# Mutating an antibody Fv against an ACT domain

The target is an ACT domain-containing protein from Acidihalobacter, and the sequence used may be just one domain of it. The antibody's site spans several strands, their neighboring loops and part of a helix.

Target sequence: MNHELQIIARPQTGALERILRTLRVRGFEVQRMHADFDTARERFHLGVWLQGERAPDVLERQLLRLAEVETVLAVHASTRSAAV

Starting Fv: VH: QVQLVQSGAEVKKPGSSVKVSCKASGGSSNIFIVSWVRQAPGQGLEWMGWINIVKEKTNYAQKFQGRVIITADESSNTAYMELNSLKSEDTAVYYCAKMPRYFFPFVSEDNENLRDIWGQGTMVTVSS VL: DIVLTQTPLSLPVSLGDQASISCRSSQSLVDSYGNTYLHWYLQKPGQSPKLLIYKASNRYSGVPDRFSGSGSGTDFTLKISRVEAEDLGVYFCSQTFNYPTFTFGAGTKLELK

Here is the predicted structure of the unmutated complex.
Amino acid sequence: MNHELQIIARPQTGALERILRTLRVRGFEVQRMHADFDTARERFHLGVWLQGERAPDVLERQLLRLAEVETVLAVHASTRSAAV
Amino acid sequence: QVQLVQSGAEVKKPGSSVKVSCKASGGSSNIFIVSWVRQAPGQGLEWMGWINIVKEKTNYAQKFQGRVIITADESSNTAYMELNSLKSEDTAVYYCAKMPRYFFPFVSEDNENLRDIWGQGTMVTVSS
Amino acid sequence: DIVLTQTPLSLPVSLGDQASISCRSSQSLVDSYGNTYLHWYLQKPGQSPKLLIYKASNRYSGVPDRFSGSGSGTDFTLKISRVEAEDLGVYFCSQTFNYPTFTFGAGTKLELK
């Protein structure tokens, strides 16, 4: 199952590494990544495309517990269960 | 079909406080950030503040700083808004909402997580 | 804080008219990549607001193509090419540029003459 996460974080040294470590520890494989610093809004923006079988809402909560992560948006897997 | 269900209408005297609850329910819930918005009769929308339920971190609009307290209980997926020192001009419908995160630059419009979810509103009337 | 100024505050129309509503921001809403963080909502009586247009010009899913948004930087316009009865209500612009805050315009009431 493919997942897209969008992450907004404060621009702190090591933020990207801590985010990527969280993804790897939780068993997600990064397939594609886009990372930029938005100078107009002074925020670090990270988009990651992941492969994994687990529900992304647990991952969202874990990323949100990182001090530098301000917000996370999961784009794919959880909304497909709306067919329930 | 995630819903935000708010506590019922309240009538308050000037100088008192009100606390409104907002519970996320109805299936898988990815609501981590809840905003509070009010609307006085015949008036526009006023953003009051928000809370990140996971971090228990708040941000308040300057107008309400010092009078509003927004809290949350992550285990029950419930947010609370308390407004102190009520005045007649605080008479309004108070909404909780999950507002779209379209401030993300890379997200397409077809993402269901961008859908607004608003509570039904809680009428708070402040009168002597 | 970013101030959004809507004009007009009241817009009387006949059904079938074209309608145009303006929103002006006190500062630019454009990020380093050219994305614009201005959005339009419609609130019908007794309902919560509903998203119409996001990021200045993108119609939200299910919104009819008679609605269009345009503008850049600080000046934005919502147009309705042929007003229908279901379009009556109050239109708000809003911005999400200066996360973590939201700002709403004062609203424009679209109403029958």
């Amino acid at each position: 199952m493919n997942h897209e996460l969008q992450i907004i974080a404060r621009p702190q040294t090591g933020a990207l590494e801590r985010i990527l470590r969280t993804l790897r520890v939780r068993g997600f494989e990064v397939q594609r990544m886009h990372a930029d610093f938005d100078t107009a809004r002074e925020r670090f923006h990270l988009g990651v495309w992941l492969q994994g079988e687990r529900a992304p809402d647990v991952l969202e909560r874990q990323l949100l517990r990182l001090a530098e992560v301000e917000t996370v948006l999961a784009v794919h897997a959880s909304t497909r269960s709306a067919a329930v | 079909q995630v819903q935000l269900v708010q506590s019922g209408a309240e009538v308050k005297k000037p100088g008192s406080s009100v606390k409104v609850s907002c519970k996320a329910s109805g299936g898988s819930s990815n609501i981590f950030i809840v905003s509070w918005v009010r609307q006085a009769p015949g008036q526009g929308l006023e953003w009051m503040g928000w809370i990140n339920i996971v971090k228990e971190k708040t941000n308040y609009a300057q107008k309400f700083q010092g009078r509003v307290i927004i809290t949350a209980d992550e285990s029950s997926n419930t947010a609370y808004m308390e407004l102190n020192s009520l005045k007649s001009e605080d008479t309004a419908v108070y909404y909780c909402a999950k507002m779209p995160r379209y401030f993300f630059p890379f997200v397409s419009e077809d993402n269901e997580n961008l859908r607004d979810i608003w509570g039904q509103g809680t009428m708070v009337t402040v009168s002597s | 804080d970013i101030v959004l100024t809507q004009t007009p505050l009241s817009l009387p129309v006949s059904l079938g008219d074209q309608a145009s509503i303006s929103c002006r921001s006190s500062q630019s809403l454009v990020d380093s990549y050219g994305n614009t963080y201005l959005h339009w909502y419609l609130q019908k009586p007794g309902q919560s607001p509903k998203l119409l247009i996001y990021k200045a010009s993108n119609r939200y899913s299910g919104v009819p193509d008679r609605f269009s948004g345009s503008g850049s930087g600080t000046d934005f316009t919502l147009k309705i090419s042929r007003v229908e009865a279901e379009d009556l209500g109050v239109y708000f612009c809003s911005q999400t540029f200066n996360y973590p805050t939201f700002t709403f315009g004062a609203g424009t009431k679209l109403e029958l003459k």

Residues are numbered sequentially along each chain; antibody residues carry VH or VL, and the rest belong to the target. Every structure and binding outcome here is a prediction, with no measured affinity behind it.

Initially, CDR-H1 and CDR-H2 lie against the helix around Arg61 and Leu64. CDR-H3 covers the strands at Gln6 to Ile8 and Thr71 to Leu73, while the light chain meets Asp36 to Arg41.

## 1. VH Lys55 to Arg, VL Asp31 to Gly, VL Phe97 to Val

This variant scores far below the starting design. It yields no reliable pose, so only the original contacts can guide us. VH Lys55 hydrogen-bonds to the backbone of Leu64, Leu66 and Val69, an arrangement that may suit a compact ammonium group better than a flat guanidinium. The two smaller VL residues also offer less surface to Arg41.

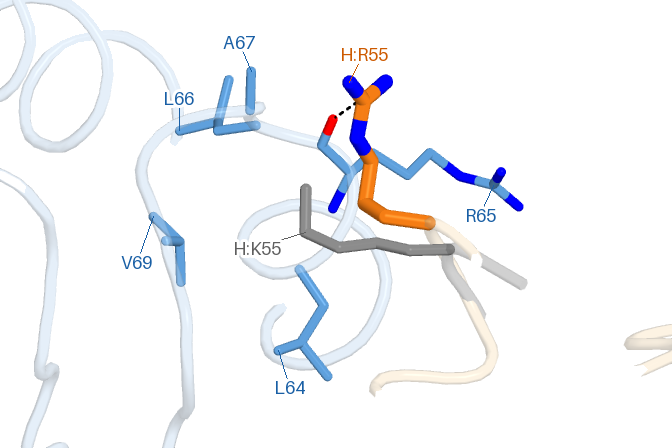
VH Lys55 to Arg near Leu64, Leu66 and Val69, with the old side chain gray, the new one orange and target residues blue. Throughout, dashed lines are the polar contacts of just the one model drawn; the description keeps to bonds found in a majority of the models.

## 2. VH Phe103 to Leu, VH Leu114 to Pro, VL Ser32 to Ile

Predicted affinity decreases sharply, again without a dependable pose. VL Ser32 hydrogen-bonds to Asp38 and the Thr39 backbone, and isoleucine has no hydroxyl to offer there. The variant also removes the VH Phe103 ring from Ile8 and Thr71 and constrains CDR-H3 with proline, so the cause is ambiguous.

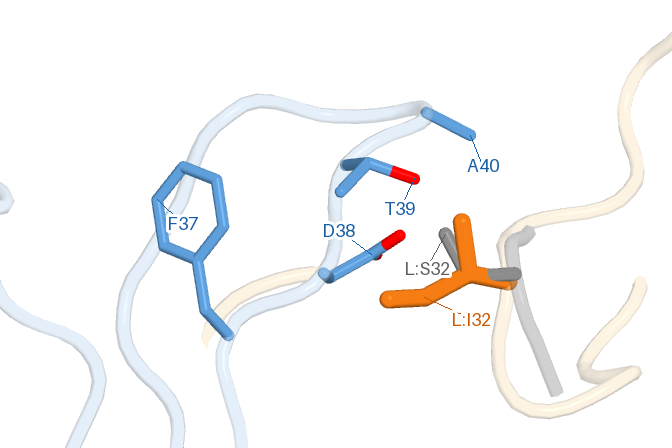
VL Ser32 to Ile near Asp38 and Thr39, overlaid on the earlier design's pose.

## 3. VH Phe32 to Tyr, VL Tyr33 to Phe, VL Asn98 to Arg

The combination is computed to be favorable and becomes the best design so far. VH Tyr32 keeps the packing against Glu60, Arg61 and Leu64. VL Phe33 gives up a hydrogen bond to the Phe37 backbone but adds His45 to its contacts with Asp36 and Asp38. VL Arg98 just grazes Ala40 and Arg41, and VH Val107 leaves Gln6. Better ring packing may contribute, though no mutation is isolated. All three carry forward.

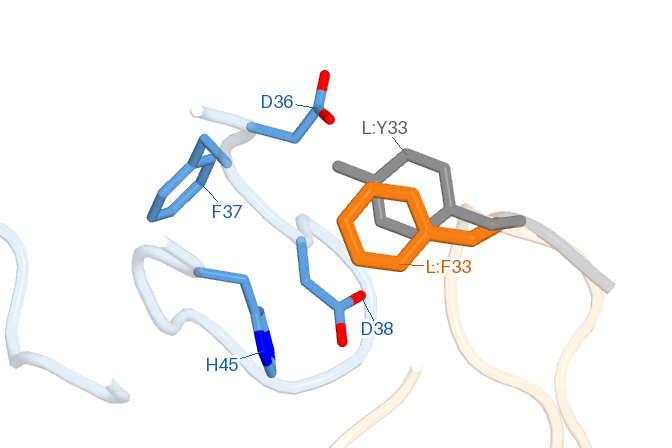
VL Tyr33 to Phe beside Asp36, Phe37, Asp38 and His45.

## 4. VH Ile117 to Leu, VL Asp31 to Arg, VL Tyr37 to Thr

These mutations score far below the best design so far. No convincing complex emerges. Arginine at VL 31 would remove the like-charge pairing with Asp38, but would put a positive charge beside Arg41. Threonine is probably too short to replace VL Tyr37, which both packs against Arg41 and hydrogen-bonds to it. VH Ile117 has no stable target contact to lose.

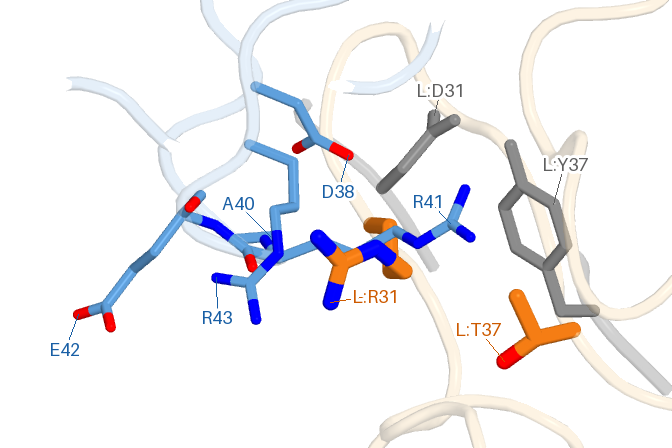
VL Asp31 to Arg and VL Tyr37 to Thr near Asp38 and Arg41, overlaid on the earlier design's pose.

## 5. VH Tyr32 to Asn, VL Phe33 to Tyr

With this pair, predicted affinity decreases. VH Asn32 hydrogen-bonds to Glu60 and still touches Leu64, but no longer packs against Glu60 or Arg61. VL Tyr33 loses His45 without recovering its original backbone hydrogen bond. One new polar contact apparently does not repay the lost packing.

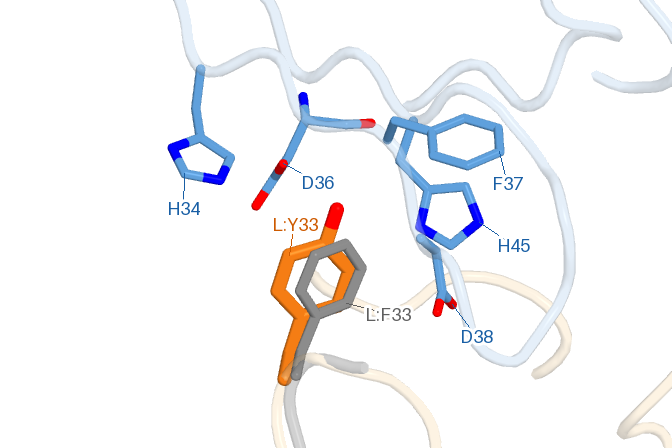
VL Phe33 to Tyr among Asp36, Asp38 and His45.

## 6. VH Phe106 to Leu, VL Asp31 to Arg, VL Arg98 to Phe

The set is computed to be strongly unfavorable, and its pose is too uncertain to interpret. VH Phe106 and VL Arg98 only brush the target beforehand. That casts suspicion on VL Arg31, shared with variant 4 and possibly repelled by Arg41, although it has company both times.

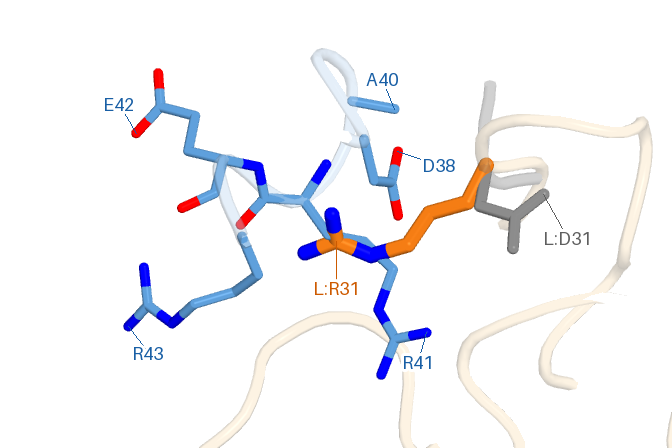
VL Asp31 to Arg near Asp38 and Arg41, overlaid on the earlier design's pose.

## 7. VH Tyr32 to Gln, VH Val54 to Gln

The double glutamine variant scores below the best design so far. VH Gln32 trades all the ring's helix packing for a hydrogen bond to Glu60. VH Gln54 keeps Leu64 but loses Arg61 and Arg65. Elsewhere, CDR-H3 gains some packing, while VH Phe104 leaves Ile7 and hydrogen bonds to Arg41 and Glu70 disappear. Despite its charges, the helix seems to favor nonpolar cover, plausibly because Leu64 and the arginine stems present a hydrocarbon surface.

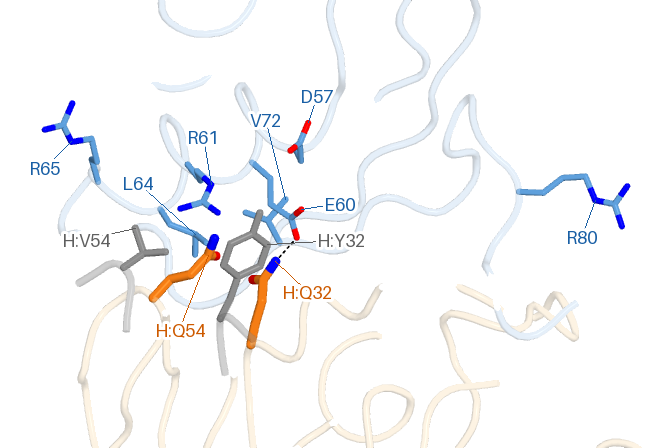
VH Tyr32 to Gln and VH Val54 to Gln near Glu60, Arg61, Leu64 and Arg65.

## 8. VH Thr58 to Pro, VH Asn111 to Asp

Predicted affinity is essentially unchanged, and neither mutation is kept. VH Asp111 turns a marginal contact into packing against Val75 and a hydrogen bond to the His76 backbone. VH 58 has no persistent contact in either form. Gains and losses elsewhere may cancel: VH Asn52, for example, bonds to the Glu70 backbone while VH Phe103 releases Arg41.

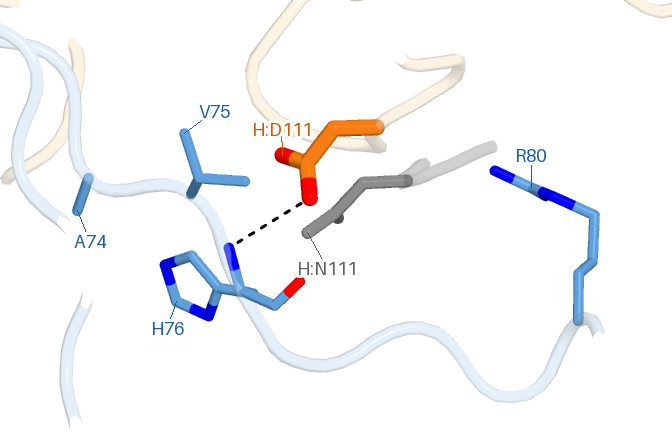
VH Asn111 to Asp beside Val75 and His76.

## 9. VH Glu112 to Phe, VL Ser32 to Lys, VL Tyr37 to Asp

Here the predicted affinity decreases steeply. VL Lys32 forms a salt bridge with Asp36 and VL Asp37 forms one with Arg41, but they replace the serine's hydrogen bonds to Asp38 and Thr39 and the tyrosine's packing against Arg41. The pose shifts, and VH Phe104 loses Ile7 and Val72. VH Phe112 finds no lasting contact. Matching charges appears a poor substitute for the original fit, perhaps because exposed ion pairs compete with water.

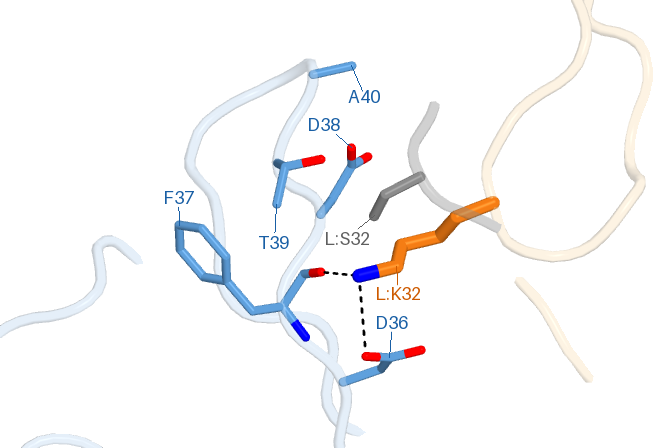
VL Ser32 to Lys near Asp36, Phe37, Asp38 and Thr39.

## 10. VH Ser28 to Ala, VH Phe104 to Tyr, VH Ile117 to Val

This trio is computed to be unfavorable. Of the three positions, only VH 104 consistently touches the target. Phenylalanine there packs against Gln6, Ile7, Ile8, Thr71, Val72 and Leu73; tyrosine gains a hydrogen bond to Thr71 but loses Ile7 and Val72. The hydroxyl probably keeps the ring from settling as closely into this largely nonpolar patch.

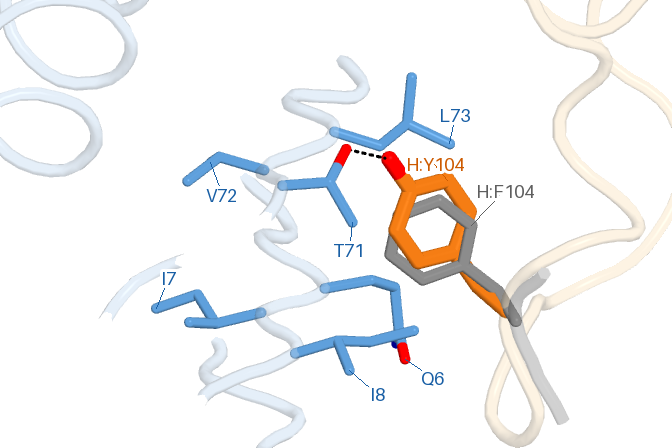
VH Phe104 to Tyr against Gln6 to Ile8 and Thr71 to Leu73.

## 11. VH Asn52 to Ile, VL Tyr37 to Arg

The pair scores far below the best design so far, with no trustworthy pose. VL Arg37 would confront Arg41 with a like charge where tyrosine supplies a ring and a hydrogen bond. VH Asn52 only skims Leu64 and Glu70, making the VL mutation the likelier cause, though this is unproven.

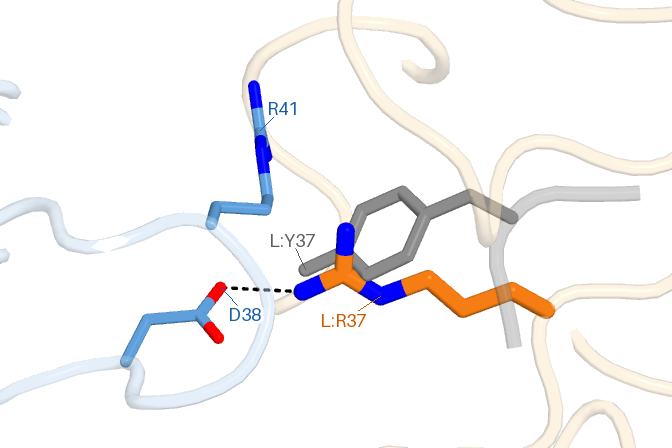
VL Tyr37 to Arg near Asp38 and Arg41.

## 12. VH Tyr32 to Ile, VH Val107 to Leu, VL Arg98 to Leu

Together these lower the predicted affinity. VH Ile32 retains only Leu64, VH Leu107 loses the valine's contact with Leu73, and VL Leu98 no longer holds even a light contact. Alongside the asparagine and glutamine variants, this suggests that VH 32 needs the reach of an aromatic ring as well as hydrophobicity.

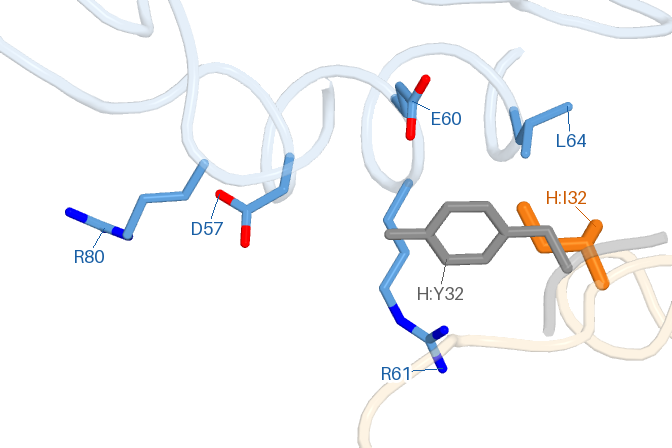
VH Tyr32 to Ile near Glu60, Arg61 and Leu64.

## 13. VH Phe104 to Ser, VL Phe33 to Tyr

The variant scores below the best design so far. VH Ser104 exchanges all the phenylalanine's strand packing for a hydrogen bond to Gln6, and the pose shifts, bringing new polar contacts with Arg61 and Arg65. VL Tyr33 preserves its packing this time, including His45, so the vacated strand patch is the more likely explanation.

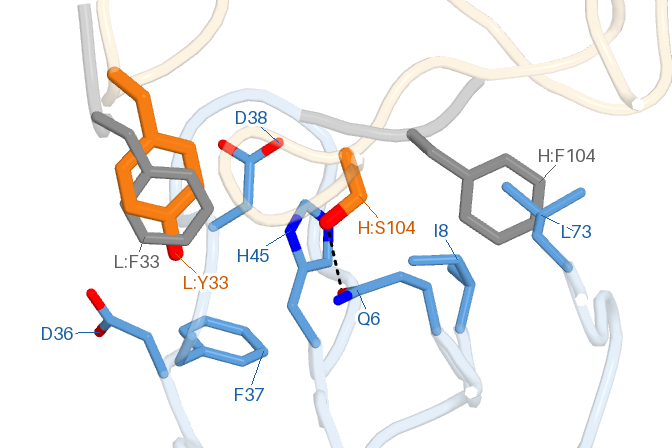
VH Phe104 to Ser and VL Phe33 to Tyr with Gln6, Ile8, Asp36, His45 and Leu73.

## 14. VH Tyr102 to Leu, VL Phe97 to Trp

Predicted affinity increases, and both mutations carry forward into a new best design so far. The direct contacts do not explain the gain: VH 102 has no regular target contact, and VL Trp97 retains the packing against Ala40 and Arg41 and the backbone hydrogen bond to Arg41. The larger indole or a reshaped CDR-H3 may adjust the fit. VH Tyr32 now hydrogen-bonds to Arg61 and VL Arg98 to the Arg41 backbone, although VL Arg98 also nears the like-charged Arg43 and VL Tyr99 loses its bond to Glu70.

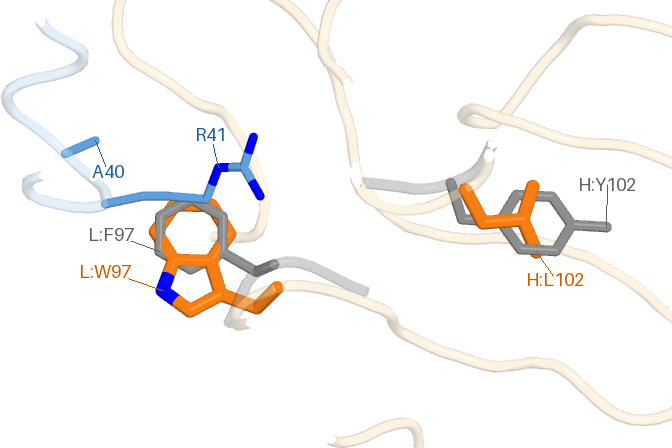
VL Phe97 to Trp and VH Tyr102 to Leu, shown with Ala40 and Arg41.

## 15. VL Phe33 to Tyr, VL Trp97 to Phe

These two reversions are computed to be unfavorable. VL Tyr33 packs only against Asp36, where phenylalanine also reaches Phe37, Asp38 and His45. VL Phe97 keeps the tryptophan's contacts, but VH Tyr32 leaves Arg61, and new hydrogen bonds to Thr71 and Val72 apparently do not compensate. The result supports the VL Phe33 and Trp97 pairing without separating the two.

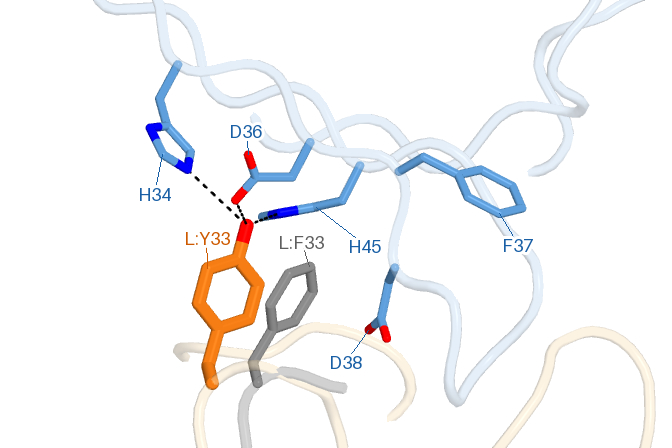
VL Phe33 to Tyr near Asp36, Phe37, Asp38 and His45.

## 16. VH Ser28 to Asp, VH Phe103 to Leu

A large decrease in predicted affinity follows. VH Asp28 makes no sustained contact. VH Leu103 just brushes Ile8 and lacks the backbone hydrogen bond to Arg41, while VL Arg98 also loses its bond to Arg41 and VH Tyr32 leaves Arg61. Since leucine has the same backbone groups, the phenyl ring may act by positioning the loop. Variant 2, which also carries VH Leu103, fits that reading.

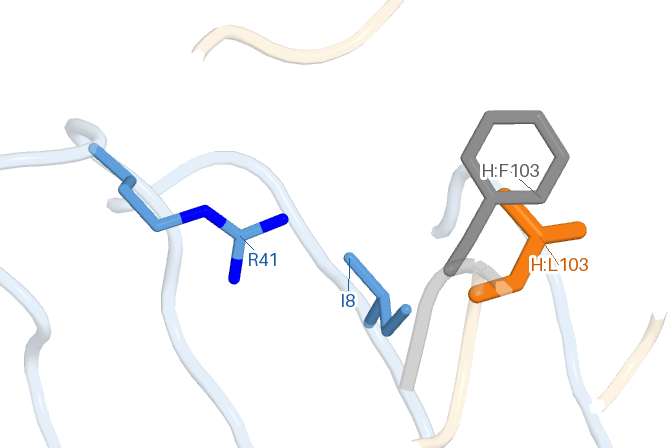
VH Phe103 to Leu with Ile8 and Arg41.

## 17. VH Tyr32 to Phe, VH Phe104 to Met

This variant scores far below the best design so far. VH Phe32 packs well against the helix but cannot keep the hydrogen bond to Arg61. VH Met104 touches only Thr71 and Leu73, abandoning Gln6 to Ile8 and Val72. The pose shifts, and VH Phe103 releases Arg41 as VH Arg101 gains a salt bridge with Glu60. A flexible chain seems unable to bridge the two strands as the flat ring does.

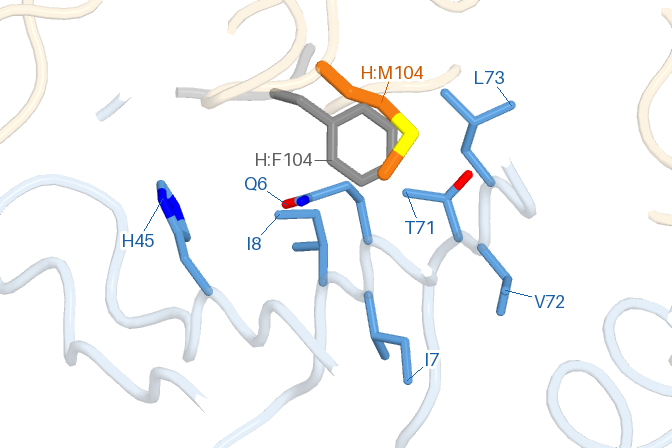
VH Phe104 to Met among Gln6, Ile8, Thr71 and Leu73.

## The final design and what the target favors

The best design overall is variant 14, carrying VH Phe32 to Tyr, VH Tyr102 to Leu, VL Tyr33 to Phe, VL Phe97 to Trp and VL Asn98 to Arg. It scores far above the start, with moderate confidence in its predicted interface.

Final Fv: VH: QVQLVQSGAEVKKPGSSVKVSCKASGGSSNIYIVSWVRQAPGQGLEWMGWINIVKEKTNYAQKFQGRVIITADESSNTAYMELNSLKSEDTAVYYCAKMPRLFFPFVSEDNENLRDIWGQGTMVTVSS VL: DIVLTQTPLSLPVSLGDQASISCRSSQSLVDSFGNTYLHWYLQKPGQSPKLLIYKASNRYSGVPDRFSGSGSGTDFTLKISRVEAEDLGVYFCSQTWRYPTFTFGAGTKLELK

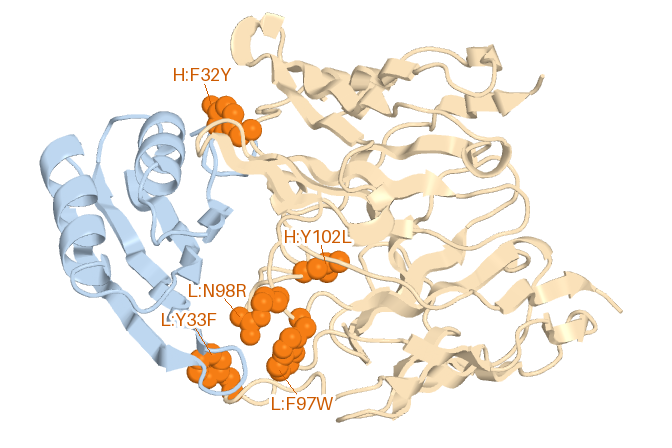
The final complex, with the target pale blue, the Fv pale orange and side chains that differ from the start as orange spheres.

The predictions favor aromatic cover at three places. The strands around Ile8 and Leu73 are best served by phenylalanine at VH 104, with VH Phe103 beside it. The helix favors tyrosine at VH 32 and a compact nonpolar residue at VH 54, while VH Lys55 bonds to the backbone at its end. The Asp36 to Arg41 segment favors phenylalanine at VL 33, tyrosine at VL 37 and tryptophan at VL 97, with a small hydroxyl side chain at VL 32 for Asp38.

Because mutations always come in groups, these individual preferences remain inferences. The predictions argue against shrinking those rings, trading their packing for a hydrogen bond or salt bridge, and placing arginine at VL 31 or VL 37 next to Arg41.